The binder covered a mostly helical surface of an Hpt domain-containing protein from Paraburkholderia fungorum, where leucines, methionines and a phenylalanine form a hydrophobic patch with polar edges. All structures and binding outcomes here were computed, and none was measured experimentally.

Target sequence: MRLDDPRGDVALTTSELRALGNAIHELACGDVDMAHHFMRLLIDTNRTTLTALCDAVHRSSWDQMCSAAHKLAGSMRMLDCTNSLAVLAQFETMARRHQRDHVLAVLPAIIDLVGNLESALYSLLAGTEHTDYPVRSS

Starting minibinder, 70 residues: MKTRKERKKEALDDKYDAAKKILIEAGAPPEIVSGAYNVYKSFESRIKNGDDVDDDDVDKQFKFIINLAN

A model of the two together, with the target as the first chain:
């Protein structure tokens, strides 16, 4: 049933987007405004952490590589992004072993998965930014 | 004598203080520390408005913020 997809890990499917939105709204306990805050926080935090990861790779700062990869993995774990966890775990192992060529080879895959998640979060924010005007309480 | 609202506020304050200490010890960047404050202010507002705030929901949201720093 599985077909080879030349872009198999480029973008989240519709099912994955729905699951992501459901996970964030569950984290926010049904509070739409808090869900939006969490989506923006995820975007900002993952972007900052990815920059730190790239900088650490550039400087061969192994402890900072492990720390940044661990933080990204935590973010993905809360969002049930299982495939992303495997790549990040491999990166962290290579960084612990000071395997520069290996971390350089894997880094593009991490950039892609963070970018794909960021695009998905923006799509979810666009879908929820047009909520009805809040009902004022008496 | 403490009201229900006052007890909920005290529990929220305690959970925020604990989360903030964890974030500071982890060296969390400003956007994550600000995220914890936003969670706190959101629940504080709900308690002041008389909403029924579930302590498990408070714990879940602070855990999310802490995990971003972890």
């Amino acid at each position: 049933m599985r077909l080879d997809d030349p872009r198999g890990d480029v973008a989240l499917t519709t099912s994955e987007l729905r699951a992501l939105g459901n996970a964030i709204h569950e984290l926010a306990c049904g509070d739409v405004d808090m869900a939006h805050h969490f989506m923006r926080l995820l975007i900002d935090t993952n972007r900052t952490t990815l920059t730190a990861l790239c900088d650490a790779v550039h400087r061969s700062s192994w402890d900072q590589m492990c720390s940044a990869a661990h933080k990204l993995a935590g973010s993905m774990r809360m969002l049930d992004c299982t495939n992303s966890l495997a790549v990040l775990a491999q990166f962290e192992t290579m960084a612990r072993r000071h395997q520069r060529d290996h971390v350089l080879a894997v880094l593009p895959a991490i950039i892609d998965l963070v970018g794909n998640l960021e695009s998905a979060l923006y799509s979810l924010l666009a879908g929820t930014e047009h909520t009805d005007y809040p009902v004022r309480s008496s | 004598m403490k009201t229900r609202k006052e007890r909920k506020k005290e529990a929220l304050d305690d959970k925020y203080d604990a989360a903030k200490k964890i974030l500071i010890e982890a060296g969390a960047p400003p956007e994550i520390v600000s995220g914890a404050y936003n969670v706190y202010k959101s629940f504080e507002s709900r308690i002041k408005n008389g909403d029924d705030v579930d302590d498990d929901d408070v714990d879940k949201q602070f855990k999310f913020i802490i995990n971003l720093a972890n």

In the starting model, the binder's third helix set F64 against target L27, F38, L42 and M78. Nearby, binder Q61 hydrogen-bonded to the backbone of target A28, and binder L68 lay on target L41 and M78. From the second helix, V39 met target M34 and F38. Each round applied swaps to the running best, beginning with this design.

Round 1. G35S+N67S merited a look, because it improved predicted binding. In the second helix, glycine had only grazed target L41, whereas serine rested on target H37 and hydrogen-bonded to it. In the third, S67 loosened the contact asparagine had made with target M78. Binder K63 picked up that methionine, binder I65 reached target F38, and binder Q61 moved its hydrogen bond to the backbone of target L27. Pairing a hydroxyl with histidine may have helped, though neither swap was tested alone. Both entered the running best.

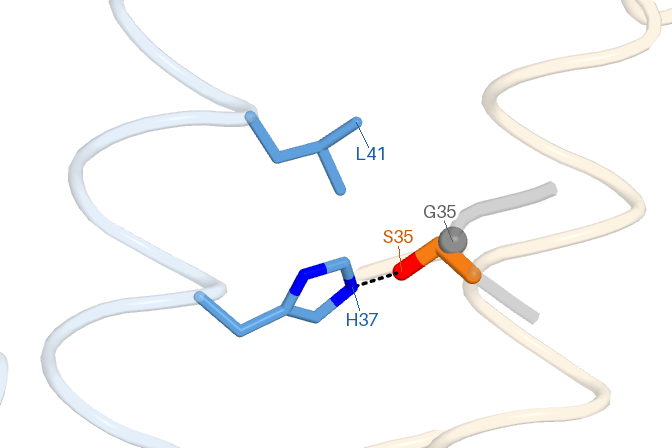
G35S beside target H37 and L41, with the old side chain in gray, the new one in orange and target residues in blue. In every panel, a dashed line is a polar contact in that particular model; the description keeps to bonds found in a majority of the models.

Round 2. The K60F+Q61F change hurt predicted binding badly. In the third helix, K60 had leaned on target L27, while Q61 bonded to that residue's backbone and touched target F38. The variant could not be placed reliably. Phenylalanine cannot supply that hydrogen bond, and two rings may also have crowded the site.

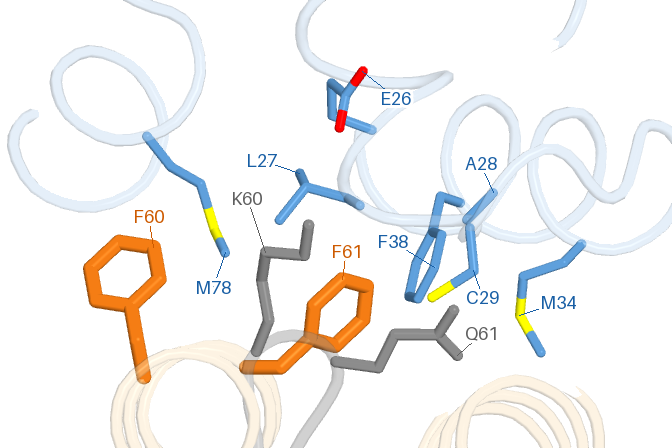
K60F+Q61F with target L27, A28, C29 and F38.

Round 3. Under E31V+A69L, the modelled interaction was disfavoured. Binder position 31, in the second helix, stayed at the fringe of target L41 and now skimmed target D44. Position 69, in the third, remained marginal to target K71. Neither hydrophobic replacement found much to bury against, and binder I65 lost target F38.

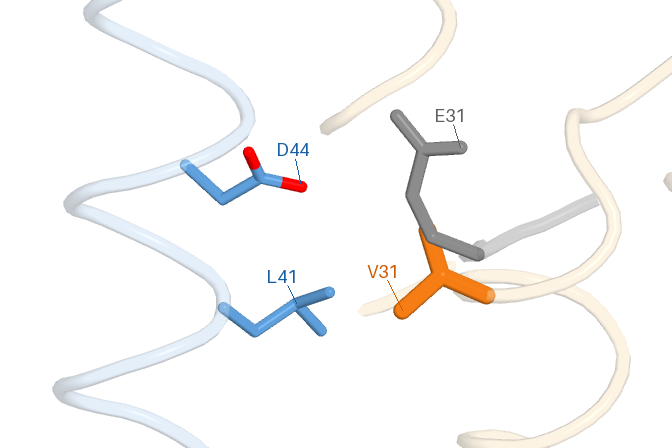
E31V near target L41 and D44.

Round 4. For E31D+S67A, predicted affinity was essentially unaltered. Binder A67 settled on target M78, which serine had only brushed, while binder D31 came near the like charge of target D44. A packing gain may have offset repulsion, or both may have mattered little. Neither swap was kept.

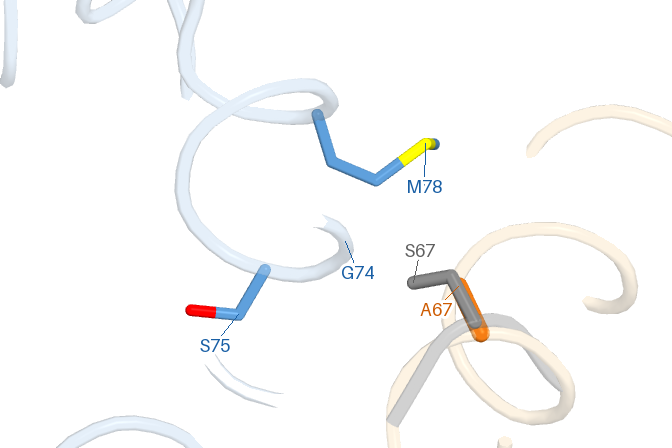
S67A with target G74, S75 and M78.

Round 5. The computed effect of K60V+Q61F on binding was strongly unfavourable. No dependable binding arrangement emerged to replace the old contacts with target L27 and F38. A smaller residue at binder position 60 thus failed much as phenylalanine had, casting suspicion on the shared Q61F without isolating it.

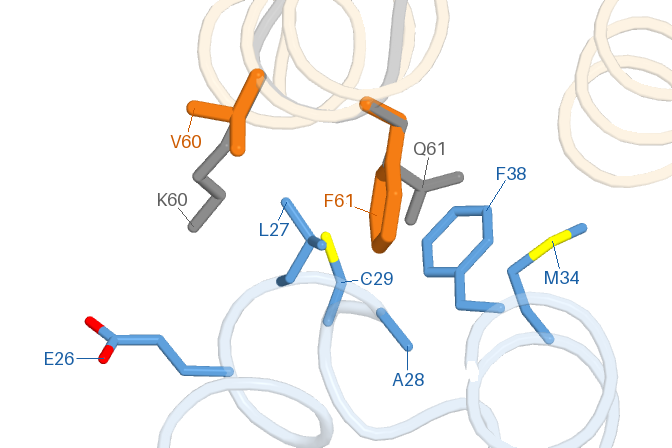
K60V+Q61F laid onto the earlier design's pose, near target L27, A28 and F38.

Round 6. Introducing R46A+F64D sharply lowered predicted affinity. R46, in the binder's second helix, had scarcely reached target C29, but F64 had sat amid the hydrophobic patch. The variant's placement was uncertain. Burying a carboxylate among nonpolar side chains is costly, which makes F64D the likelier cause.

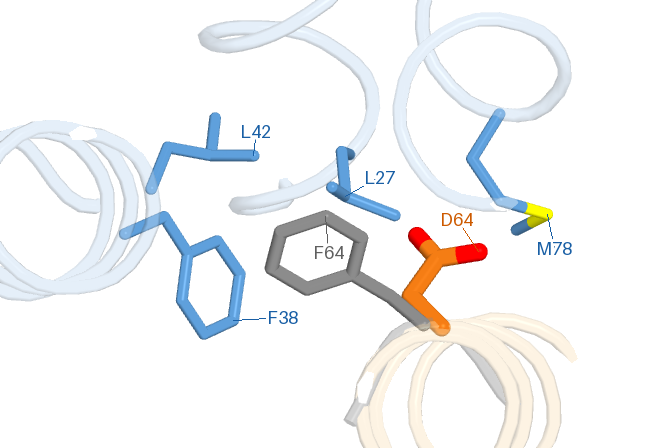
F64D superimposed on the earlier design's pose, among target L27, F38, L42 and M78.

Round 7. Q61E+L68Y merited a look, because it greatly impaired predicted binding. The model gave no trustworthy complex. Unlike glutamine, charged glutamate cannot donate a hydrogen bond to a backbone carbonyl such as that of target L27. Tyrosine may also have been too bulky where binder L68 had met target L41.

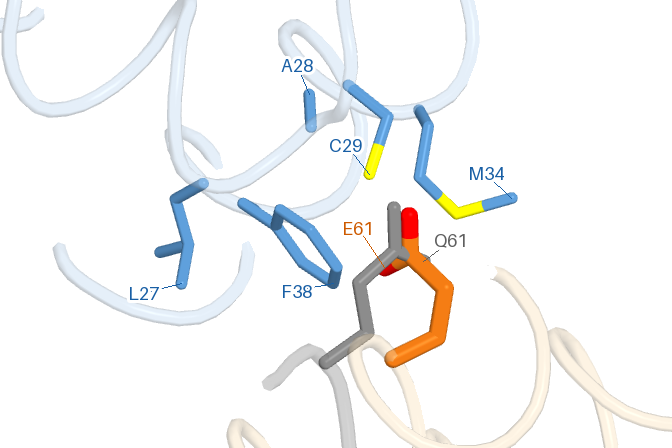
Q61E with target L27, A28 and F38.

Round 8. The Q61I+F64R change hurt modelled binding. Binder I61 lay against target C29, M34 and F38 but gave up the backbone bond. Binder R64 bonded to the backbones of target E26 and L27 and kept much of the ring's packing, though not with target L42. Even with a new salt bridge from binder R46 to target D31, the polar gains apparently did not repay what was lost.

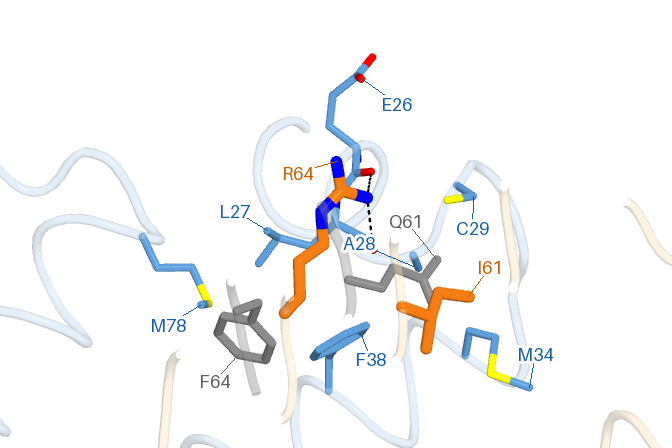
Q61I+F64R with target E26, L27, C29, M34, F38 and M78.

Round 9. Under N38D+A69L, the predicted interaction was heavily disfavoured. Binder position 38, in the second helix, still only skirted target M34 and H37, as position 69 did target K71, so the contacts did not explain the drop. A69L had accompanied a smaller loss in round 3, suggesting that negative charge at binder position 38 was unwelcome.

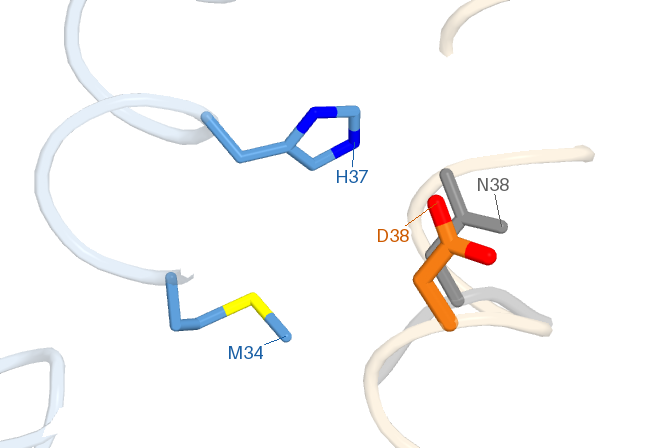
N38D beside target M34 and H37.

Round 10. For I65W+L68S, expected affinity was severely compromised. These third-helix residues had covered target F38 and L41 respectively, and the variant found no convincing fit. Tryptophan may have overfilled one spot while serine left the other bare.

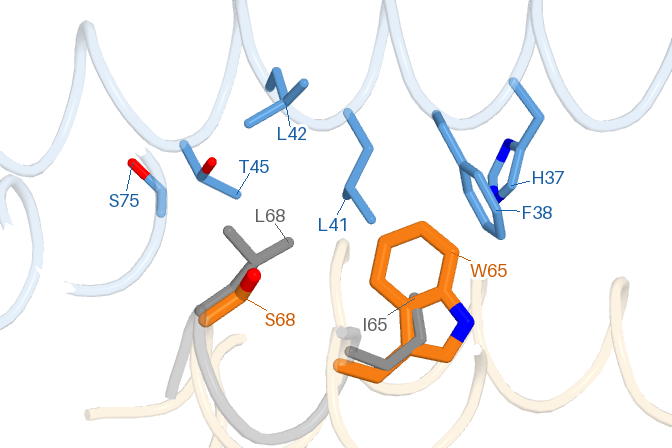
I65W+L68S laid onto the earlier design's pose, with target F38, L41 and T45.

Round 11. The computed effect of N38K+N70Q on binding was favourable. Binder K38 lay along target M34 and H37, which asparagine had hardly reached, plausibly because lysine offers a longer hydrocarbon stem. At the binder's terminus, Q70 stayed as peripheral to target H70 and K71 as its predecessor, and binder K60 lost target L27. The contacts pointed to N38K without proving it responsible. Both swaps joined the running best.

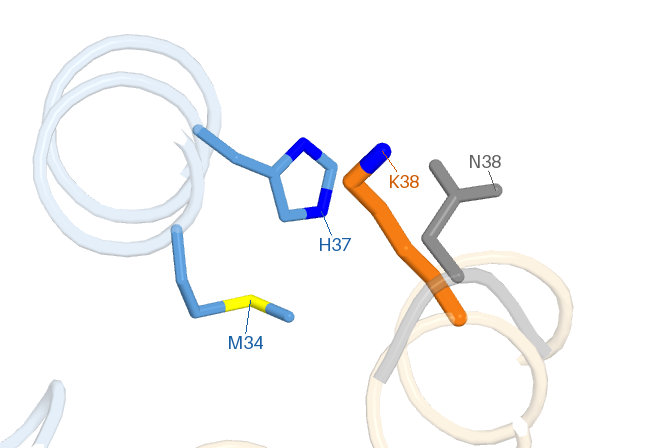
N38K beside target M34 and H37.

Round 12. Introducing E31R+S42Y left predicted affinity about the same. Both second-helix positions went from glancing to close contact, binder R31 with target L41 and D44, and binder Y42 with target D31 and M34. However, binder V39 lost target M34 and binder S35 lost its packing against target H37, so the larger residues may merely have traded contacts. The running best stood.

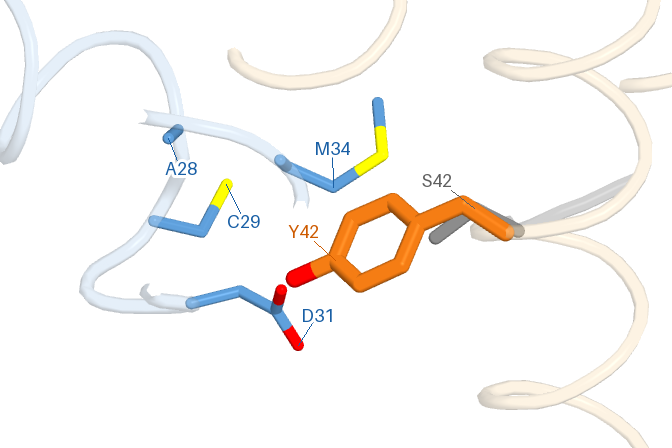
S42Y near target D31 and M34.

Round 13. K38L+F64L merited a look, because it severely impaired predicted binding. Binder L38 still met target M34 and H37, although without lysine's charge. Binder L64 held target F38 and M78 but fell short of target L27 and L42, suggesting that it underfilled the ring's space.

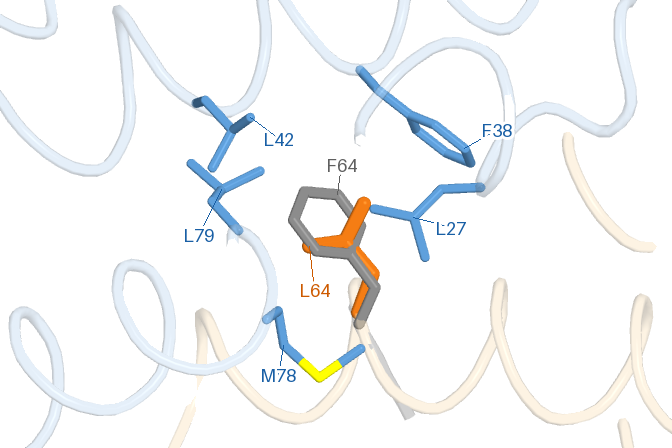
F64L among target L27, F38, L42 and M78.

Round 14. The F43K+F64L change hurt predicted binding. Second-helix position 43 stayed on the margin of target C29. Binder L64 reached target L27 this time but again missed target L42, and binder I65 slipped off target F38. The repeated loss implicated F64L, while the differing sizes suggested that the partner swaps mattered too.

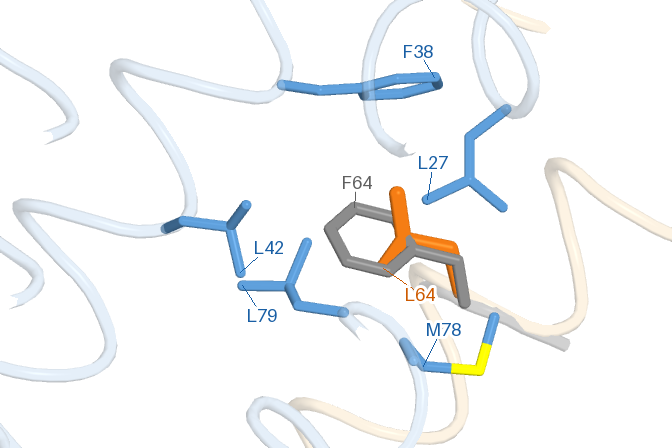
F64L with target L27, F38, L42, M78 and L79.

Round 15. Under E31P+F64M, the modelled interaction was disfavoured. Binder M64 touched the same target residues as phenylalanine, and binder P31 still only grazed target L41, so the contacts offered no clear reason. A flexible chain may fill the patch less well than a rigid ring, or proline may have strained the second helix.

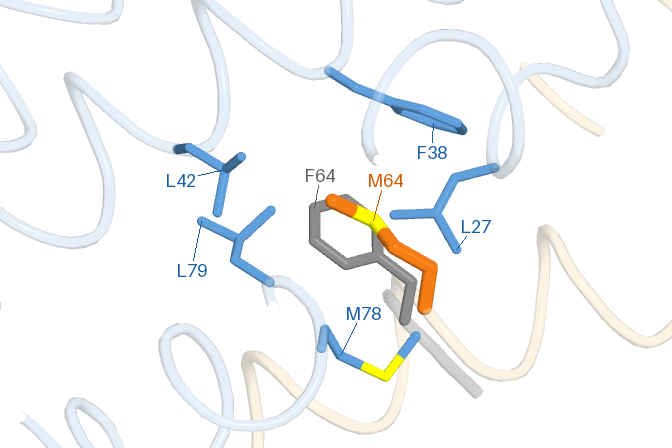
F64M among target L27, F38, L42 and M78.

Round 16. For S35G+S67N, predicted affinity was compromised. Undoing round 1 removed the hydrogen bond to target H37 and shifted binder position 67 from target G74 to M78. Binder Q61 returned to the backbone of target A28, and binder L68 lost target T45. This supported the serines as a pair, again without separating them.

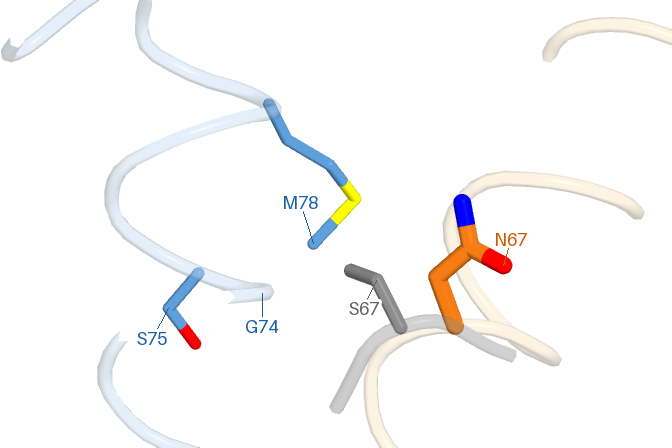
S67N with target G74, S75 and M78.

Round 17. The computed effect of S35N+A69S on binding was strongly unfavourable. Binder N35 kept the hydrogen bond to target H37 and added contact with target L41, while binder S69, like alanine, hardly reached target K71. These contacts did not account for the loss.

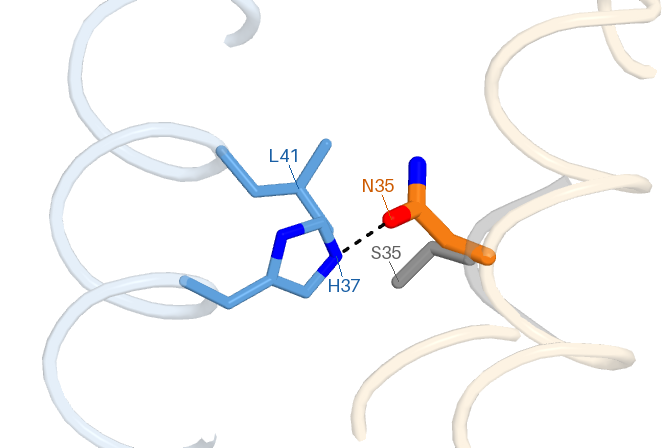
S35N beside target H37 and L41.

The best design overall came from round 11 and carried G35S+N38K+N67S+N70Q. It was predicted to bind far better than the start, with a confidently modelled interface.

Final sequence: MKTRKERKKEALDDKYDAAKKILIEAGAPPEIVSSAYKVYKSFESRIKNGDDVDDDDVDKQFKFIISLAQ

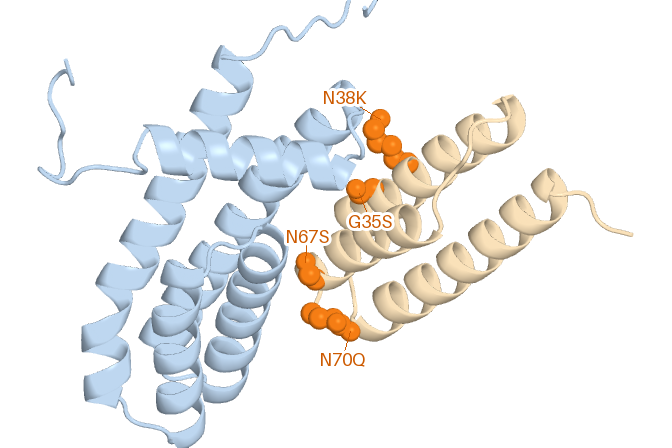
The whole final complex, with the target in pale blue, the binder in pale orange and side chains that differ from the start as orange spheres.

For this target, the predictions favoured a hydrophobic centre built on binder F64, spanning target L27, F38, L42 and M78. Aliphatic binder residues surrounded it, with V39 and I65 on target F38 and L68 on target L41. At the edges, they favoured glutamine at binder position 61 to bond to the backbone of target L27, serine at binder position 35 to bond to target H37, and lysine at binder position 38 to lie along target M34 and H37. A small residue appeared to suit binder position 67.

The predictions disfavoured every variant that replaced binder F64, Q61, I65 or L68, as well as those with aspartate at binder position 38 or asparagine at 35. Extra contacts on the periphery brought no dependable gain. Because all swaps came in pairs, these preferences for single positions remain inferences.